The target was a GIY-YIG nuclease family protein from a Bacteroidia bacterium, possibly a single domain of it: MGWLYILYSKKADRFYIGSTAYPVEQRLRKHLTNHRGYTSRFKDWVIAYKELYGTYNEARKREMELKRSKDR

The starting binder was this nanobody, numbered sequentially along its chain: QVQLVESGGGSVQAGGSLRLSCAASGRTRSIFGMAWFRQAPGKERENVAVILRIIGKTYYAESVKGRFTISRDNAKNTVYLQMNSLKPEDTAVYYCAAAHELYEDYTLPELYDYWGQGTQVTVSS

Co-folded model of the target and the binder:
């Protein structure tokens, strides 16, 4: 199974789009504690949206599709 | 920091059509979802339709499925509600709403951060 997820930060005034094979709440904790990557600049990220897919690869395909759309 | 202005309301006979517009201004980049709600006199405000900006998904109340269409014009920061085959029970004040996050239940008014002033739709038999 896999999850598509979108995070929101009020401080950043932005969204972050990702995918994970793990529970999204577990993935969010990694974003909040990791000192690398786009999300590490702010600590107020919350889950704005999550959607379950049958496989991780399906969720990742959807993530890539959304990132290519440039609808932000 | 986000302002919503509805337009397009009015009176129409049953079976007719109307198109509502909701123009958004201000810091709209971080809006995740927009929705239409409606409230008839003496009733609670109810969700009519939702559009999730990034995802592109739309949702509808059962009472309007097949008759109403929510859409978004990204270039104009405007959301529309096309209302076809209108019925007297569609008579209400229609409100545009927007939220930064819509985790789980998109129909709850409490999840929406910004609201328009409302526009009256009256459908006569």
């Amino acid at each position: 199974m896999g999850w598509l997820y979108i995070l929101y930060s009020k401080k950043a005034d932005r969204f972050y789009i990702g995918s994970t094979a793990y529970p999204v709440e577990q993935r969010l904790r990694k974003h909040l504690t990791n000192h690398r990557g786009y999300t590490s600049r702010f600590k107020d990220w919350v889950i704005a949206y999550k959607e379950l897919y049958g496989t991780y690869n399906e969720a990742r395909k959807r993530e890539m599709e959304l990132k290519r759309s440039k609808d932000r | 920091q986000v302002q919503l202005v509805e337009s397009g309301g009015g009176s129409v006979q049953a079976g007719g059509s109307l198109r509502l517009s909701c123009a958004a201004s201000g810091r709209t980049r971080s809006i995740f979802g927009m929705a239409w709600f409606r409230q008839a006199p003496g009733k609670e405000r109810e969700n009519v339709a939702v559009i999730l900006r990034i995802i592109g998904k739309t949702y509808y109340a059962e009472s309007v499925k097949g008759r109403f269409t929510i859409s978004r014009d990204n270039a104009k920061n405007t959301v529309y509600l096309q209302m076809n085959s209108l019925k007297p029970e569609d008579t209400a004040v229609y409100y545009c709403a927007a939220a930064h996050e819509l985790y789980e239940d998109y129909t709850l008014p409490e999840l929406y951060d910004y609201w328009g002033q409302g526009t009256q739709v009256t459908v006569s038999s």

All structures and outcomes here were predicted by a model, so experiments might show different effects on binding.

## Design 1: position 32

Changing the binder's Phe32 to Ala ranked lower than the starting nanobody, our first incumbent. The change cut an aromatic ring in CDR1 down to a methyl group. Neither version could be placed reliably on the target, so no particular lost contact could be blamed.

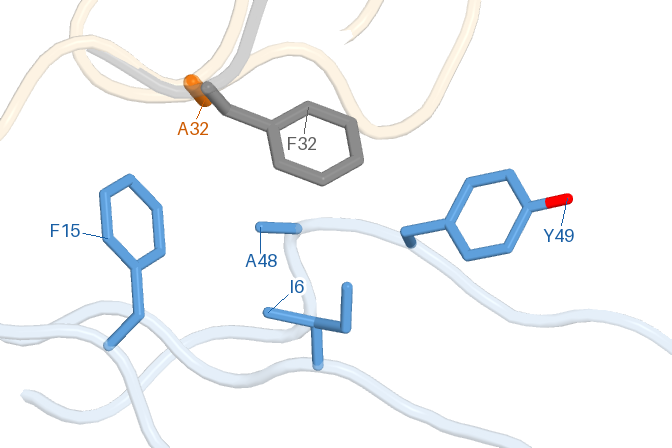
Phe32 to Ala, with the old side chain in gray, the new one in orange, and target residues Ile6, Phe15, Ala48 and Tyr49 in blue. Dashes in these pictures mark polar contacts in a single prediction; a bond that most other predictions lack is treated as absent in the text.

## Design 2: positions 29, 55 and 57

Arg29 to Gly, Ile55 to Gly and Lys57 to Arg together ranked below the start. The glycines removed side chains from CDR1 and CDR2 and may have loosened both loops, while position 57 stayed positive. The binding geometry remained uncertain.

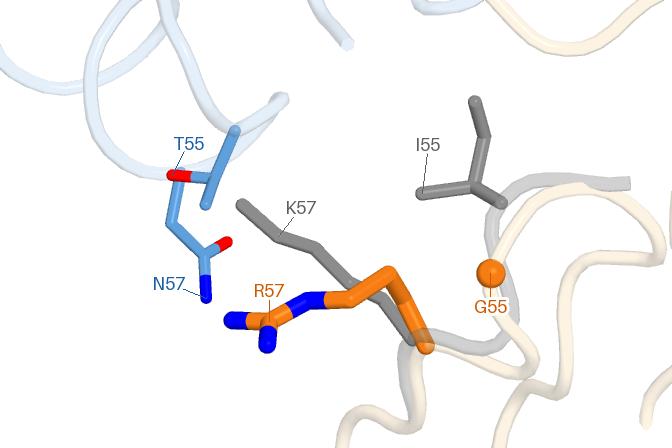
Ile55 to Gly and Lys57 to Arg near target Thr55 and Asn57, with the old binder overlaid on the new pose.

## Design 3: positions 29 and 52

Next came Arg29 to Leu with Leu52 to Ser, and the pair ranked lower. CDR1 lost a positive charge, and CDR2 traded a hydrophobic side chain for a small polar one. There were no dependable contacts to explain the result.

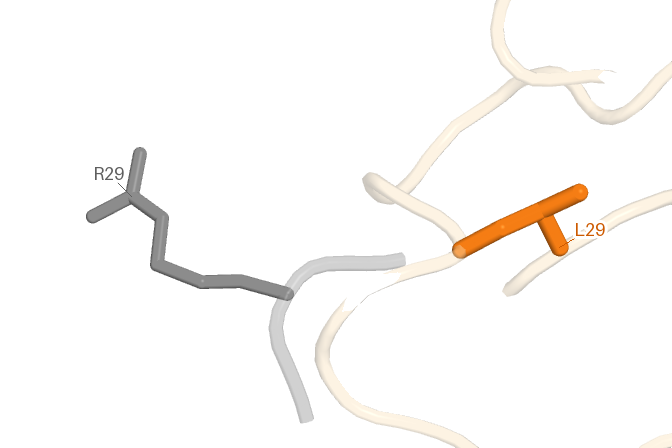
Arg29 to Leu, with the old binder overlaid on the new pose and no target residue near enough to draw.

## Design 4: positions 31, 55 and 106

Combining Ile31 to Val, Ile55 to Phe and Tyr106 to Asn lowered the ranking. All three loops were altered, with a ring added in CDR2 and another removed from CDR3. The nanobody still had no settled placement, and the effects could not be separated.

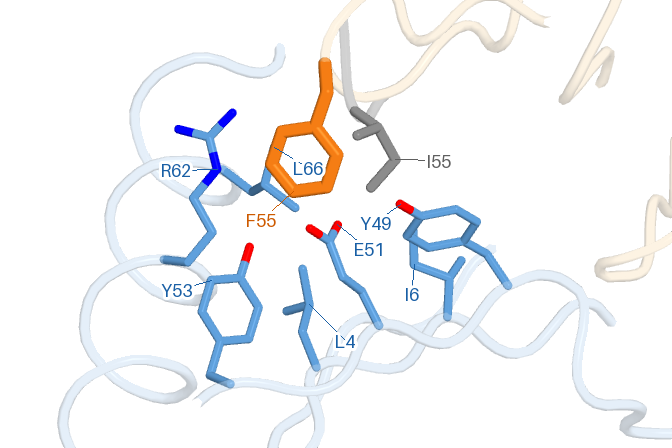
Ile55 to Phe among target residues including Ile6, Tyr49, Arg62 and Leu66.

## Design 5: position 53

Arg53 to Tyr ranked about level with the start, which remained the incumbent. Exchanging a positive charge for an aromatic ring at this CDR2 position left the docking as uncertain as before.

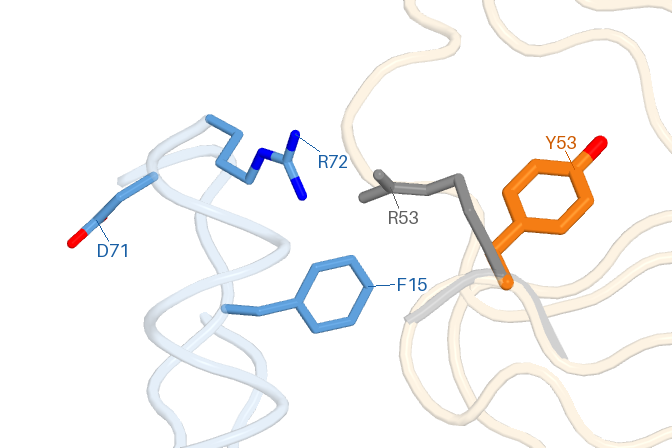
Arg53 to Tyr beside target Phe15, Asp71 and Arg72.

## Design 6: position 32

With Phe32 to Tyr, the nanobody ranked lower. This time the ring stayed and merely gained a hydroxyl. Since alanine had also lost ground, the position may prefer a side chain both large and nonpolar, although neither variant gave a trustworthy complex to confirm that.

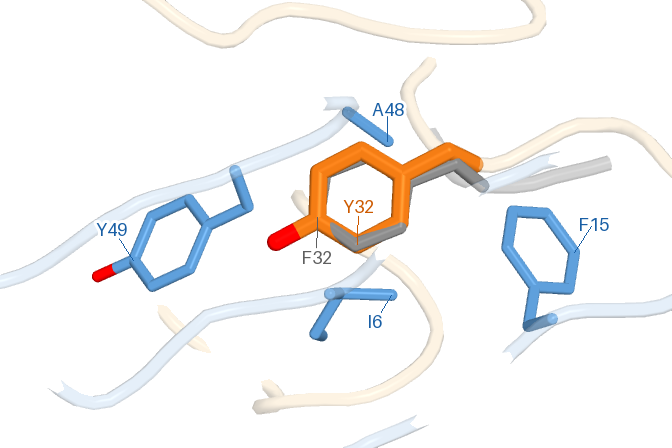
Phe32 to Tyr with target Ile6, Phe15, Ala48 and Tyr49.

## Design 7: positions 52, 53 and 103

A design carrying Leu52 to Tyr, Arg53 to Gly and Tyr103 to Asn ranked beneath the incumbent. It redistributed bulk in CDR2 and took a ring out of CDR3. Its position on the target was too doubtful to suggest a cause.

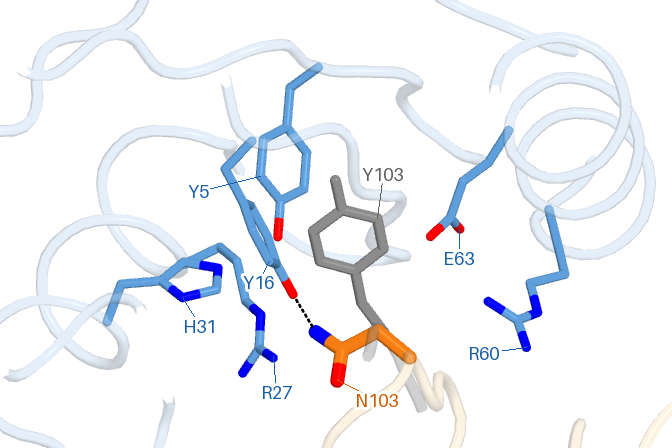
Tyr103 to Asn near target residues including Tyr5, Tyr16 and Arg60, with the old binder overlaid on the new pose.

## Design 8: positions 32, 53 and 55

Phe32 to Glu, Arg53 to Ser and Ile55 to Leu also ranked lower. A penalty for charge at position 32 would fit the earlier changes there, but with two accompanying changes and an unresolved interface, that was only a guess.

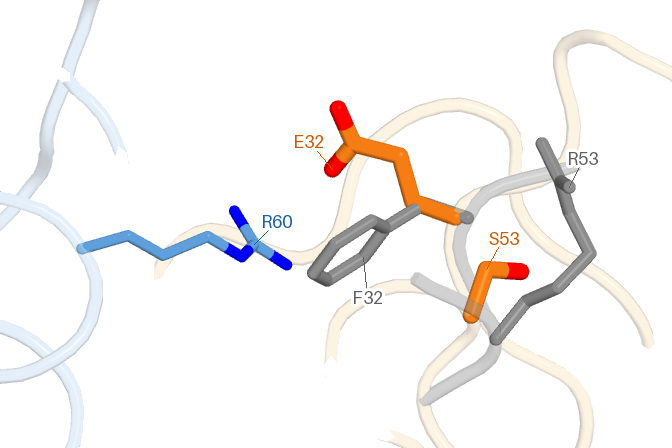
Phe32 to Glu and Arg53 to Ser with target Arg60, the old binder overlaid on the new pose.

## Design 9: position 103

Tyr103 to Thr left the ranking essentially unchanged and was not kept. The model could now place the binder, with the threonine in CDR3 resting against target Ile47 and Ala48. Defined contacts alone, however, did not lift it above the start.

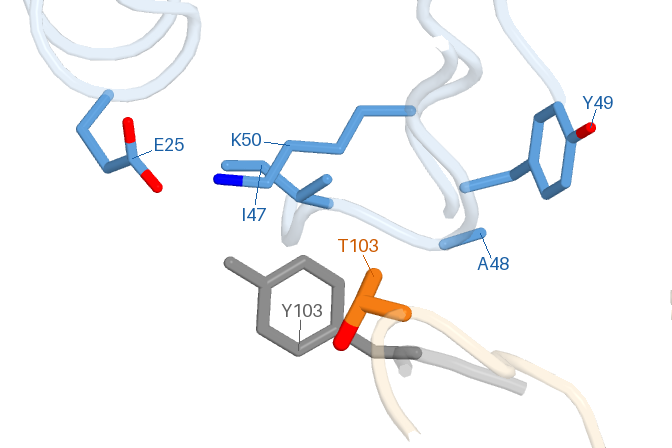
Tyr103 to Thr beside target residues including Ile47, Ala48, Tyr49 and Lys50.

## Design 10: position 101

The single change Glu101 to Val ranked far higher, and this design became the incumbent. Where the start had no reliable placement, the new CDR3 valine nestled against Tyr8 and Ala48 on the target's strands.

An aromatic ring and a methyl group offer a largely nonpolar surface. Glutamate would have to shed water to sit there, with no opposite charge on either residue to compensate. Valine probably helped by covering that surface, by removing the charge, or both.

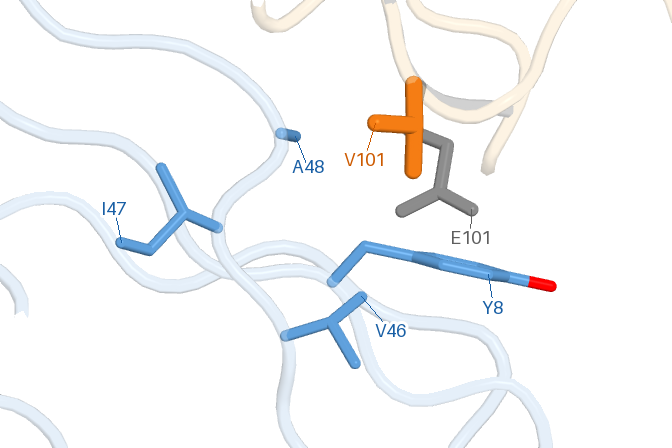
Glu101 to Val with target Tyr8, Val46, Ile47 and Ala48.

## Design 11: positions 102 and 104

Adding Leu102 to Phe and Glu104 to Lys produced a higher-ranking design, and both were carried forward. Phe102 kept the leucine's backbone hydrogen bond to the backbone of target Ala48 and added contact with target Tyr49. Position 104 had no lasting target contact before or after.

Meanwhile, the binder's Tyr103 lost its contacts with target Ile47 and Lys50 and its own backbone bond to Ala48. The new aromatic contact may have outweighed those losses, but the charge reversal could also have contributed.

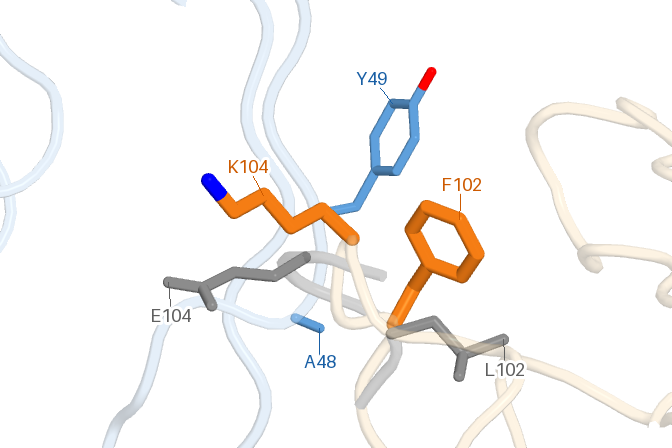
Leu102 to Phe and Glu104 to Lys with target Ala48 and Tyr49.

## Design 12: positions 29, 100 and 102

Arg29 to Ser, His100 to Lys and Phe102 to Leu ranked far lower than the new incumbent. Arg29 had lain against target Asp13, forming a salt bridge and a hydrogen bond to its backbone. Serine offered only hydrogen bonding, and the neighboring Ser30 lost its hold on Asp13.

In CDR3, His100 had rested on target Tyr8, whereas lysine only grazed Tyr8, Phe15 and Ala48. Leu102 retained the backbone bond but gave up target Tyr49. The combined losses plausibly explained the drop, despite some new contacts elsewhere.

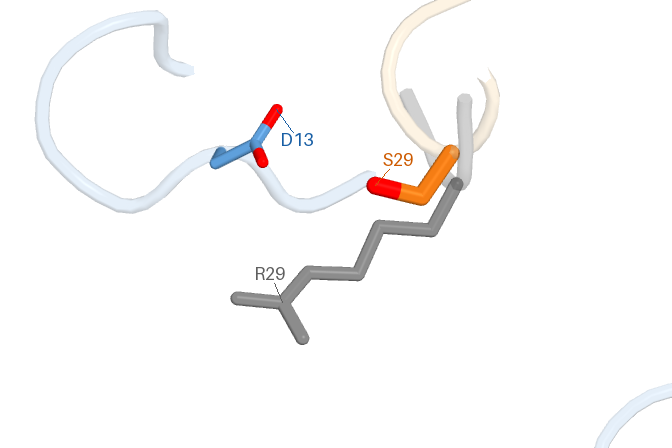
Arg29 to Ser beside target Asp13.

## Design 13: position 99

On its own, Ala99 to Gly ranked lower. Neither residue made steady contact with the target, so the effect was probably indirect, perhaps through a more flexible CDR3. The binder's Tyr103 re-engaged target Ile47 and Ala48, but Phe102 left target Tyr49. The binder's Arg29 and Arg53 also lost hydrogen bonds to the target backbone at Asp13 and Arg72, respectively.

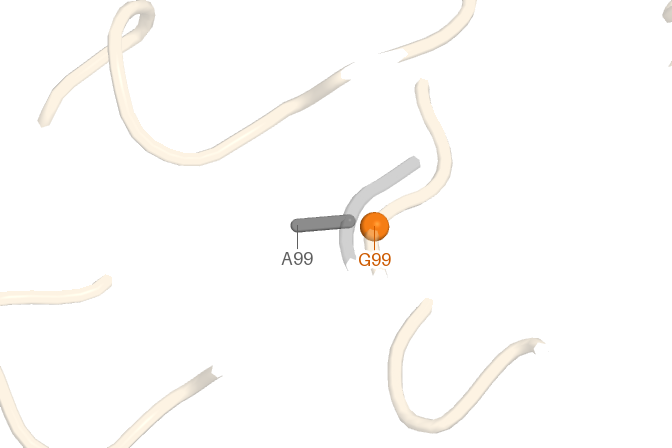
Ala99 to Gly, with no target residue near enough to draw.

## Design 14: position 54

Shortening Ile54 to Val also lowered the ranking. The CDR2 isoleucine had reached a hydrophobic patch formed by target Ile6, Phe15 and Leu66. Valine, one carbon smaller, kept Ile6 and Leu66 but lost Phe15, suggesting that it filled the patch less well in this setting.

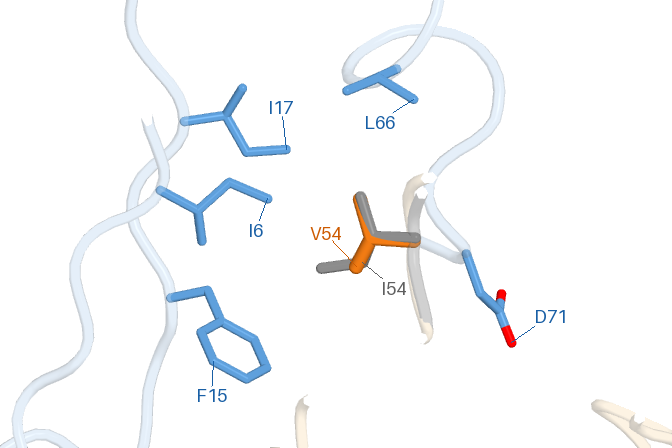
Ile54 to Val among target residues including Ile6, Phe15 and Leu66.

## Design 15: positions 30 and 54

Pairing Ser30 to Arg with Ile54 to Ala ranked far lower. The model could no longer place the binder with confidence. Ser30 had fitted against target Tyr8 and Asp13 and hydrogen-bonded to the latter, so arginine may have been too bulky despite its complementary charge. Alanine, in turn, may have been too short for the patch that Ile54 had covered. Either change, or both, could have been responsible.

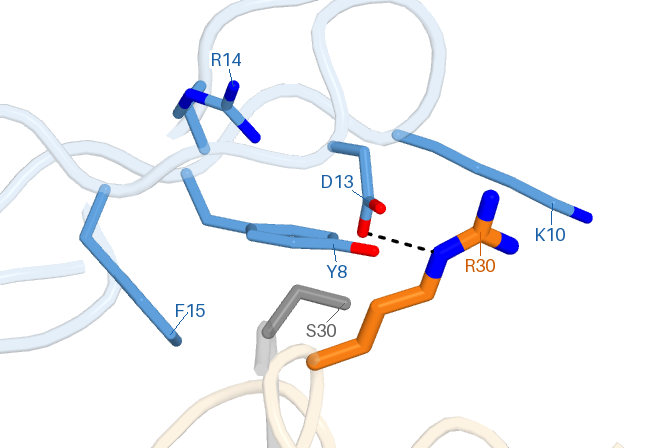
Ser30 to Arg with target Tyr8, Lys10, Asp13, Arg14 and Phe15.

## Design 16: positions 54, 99 and 103

Ile54 to Val, Ala99 to Gly and Tyr103 to Asp together ranked higher, giving a new incumbent. Val54 now touched target Phe15 but not Ile6 or Leu66, and position 99 still had no steady partner. Asp103 just brushed target Ile47 and Ala48, where the tyrosine had made no lasting contact.

Elsewhere, the binder's Arg29 lost its bond to the backbone of target Asp13, Ile55 left target Ile6, and Phe102 left target Tyr49. These contacts did not explain the gain. Two of the changes had ranked lower individually, which pointed to Asp103 or to an effect of the combination, but the aspartate was never tested alone.

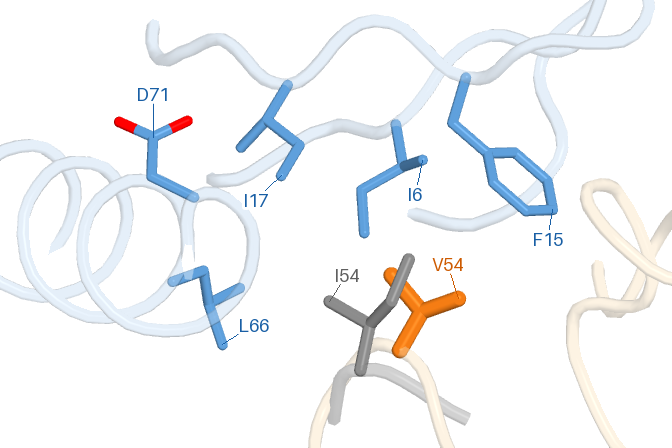
Ile54 to Val with target Ile6, Phe15, Ile17, Leu66 and Asp71.

## Design 17: positions 30 and 31

Ser30 to Asn with Ile31 to Leu ranked lower, and the incumbent stood. Asparagine still touched target Asp13 but lacked the serine's hydrogen bond to it and its contacts with target Tyr8 and Phe15. Position 31 only skimmed Phe15 in either form, while the binder's Asp103 gained a backbone bond to target Ala48. The losses at position 30 seemed the likelier cause, though that change was not isolated.

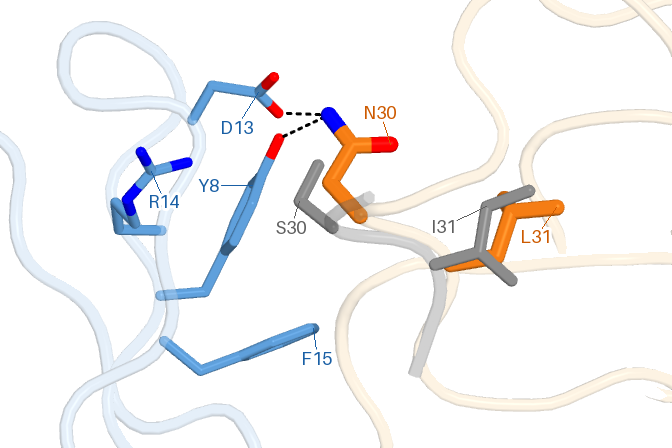
Ser30 to Asn and Ile31 to Leu with target Tyr8, Asp13, Arg14 and Phe15.

## What the predictions favored

Design 16 was the best overall and ranked far higher than the start. It carried Ile54 to Val, Ala99 to Gly, Glu101 to Val, Leu102 to Phe, Tyr103 to Asp and Glu104 to Lys, and its interface was predicted with confidence.

Its sequence was: QVQLVESGGGSVQAGGSLRLSCAASGRTRSIFGMAWFRQAPGKERENVAVILRVIGKTYYAESVKGRFTISRDNAKNTVYLQMNSLKPEDTAVYYCAAGHVFDKDYTLPELYDYWGQGTQVTVSS

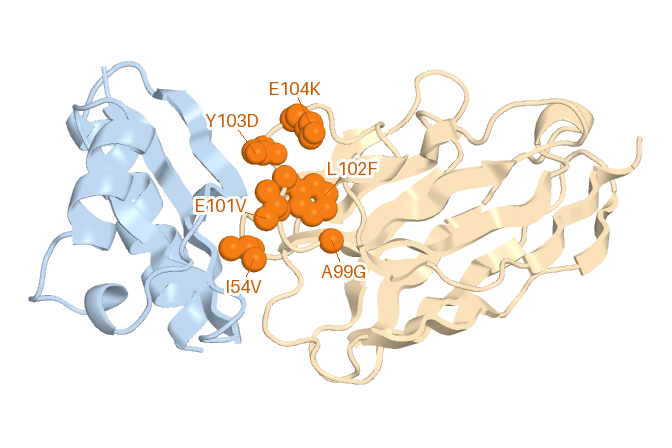
The whole final complex, with the target in pale blue, the binder in pale orange, and side chains that differ from the start as orange spheres.

The predictions favored a binder that covered the nonpolar face of the target's strands. The clearest preference was for valine over glutamate at binder position 101, against target Ala48. Beside it, His100 rested on target Tyr8, and the backbone of Phe102 bonded to that of Ala48. A large nonpolar ring suited position 32, where phenylalanine spanned target Ile6, Phe15, Ala48 and Tyr49. Branched hydrophobic residues served in CDR2, with Val54 on target Phe15, and Ile55 on target Tyr49 while its backbone bonded to target Arg62.

Polar partners completed the modelled interface. A small hydrogen-bonding serine at binder position 30 met target Asp13, and the binder's Arg27 and Lys57 formed salt bridges with target Asp13 and Glu51, respectively. The binder's Arg29 was a less certain asset, since it ended up near the like charge of target Arg14.

The predictions argued against glutamate at 101 and against shrinking Phe32 or making it more polar. Less directly, they disfavored larger residues at 30, alanine at 54 and lysine at 100. Valine at 54 and glycine at 99 were favored only in the design that also held Asp103, so a change that ranked lower alone could still belong to a higher-ranking combination.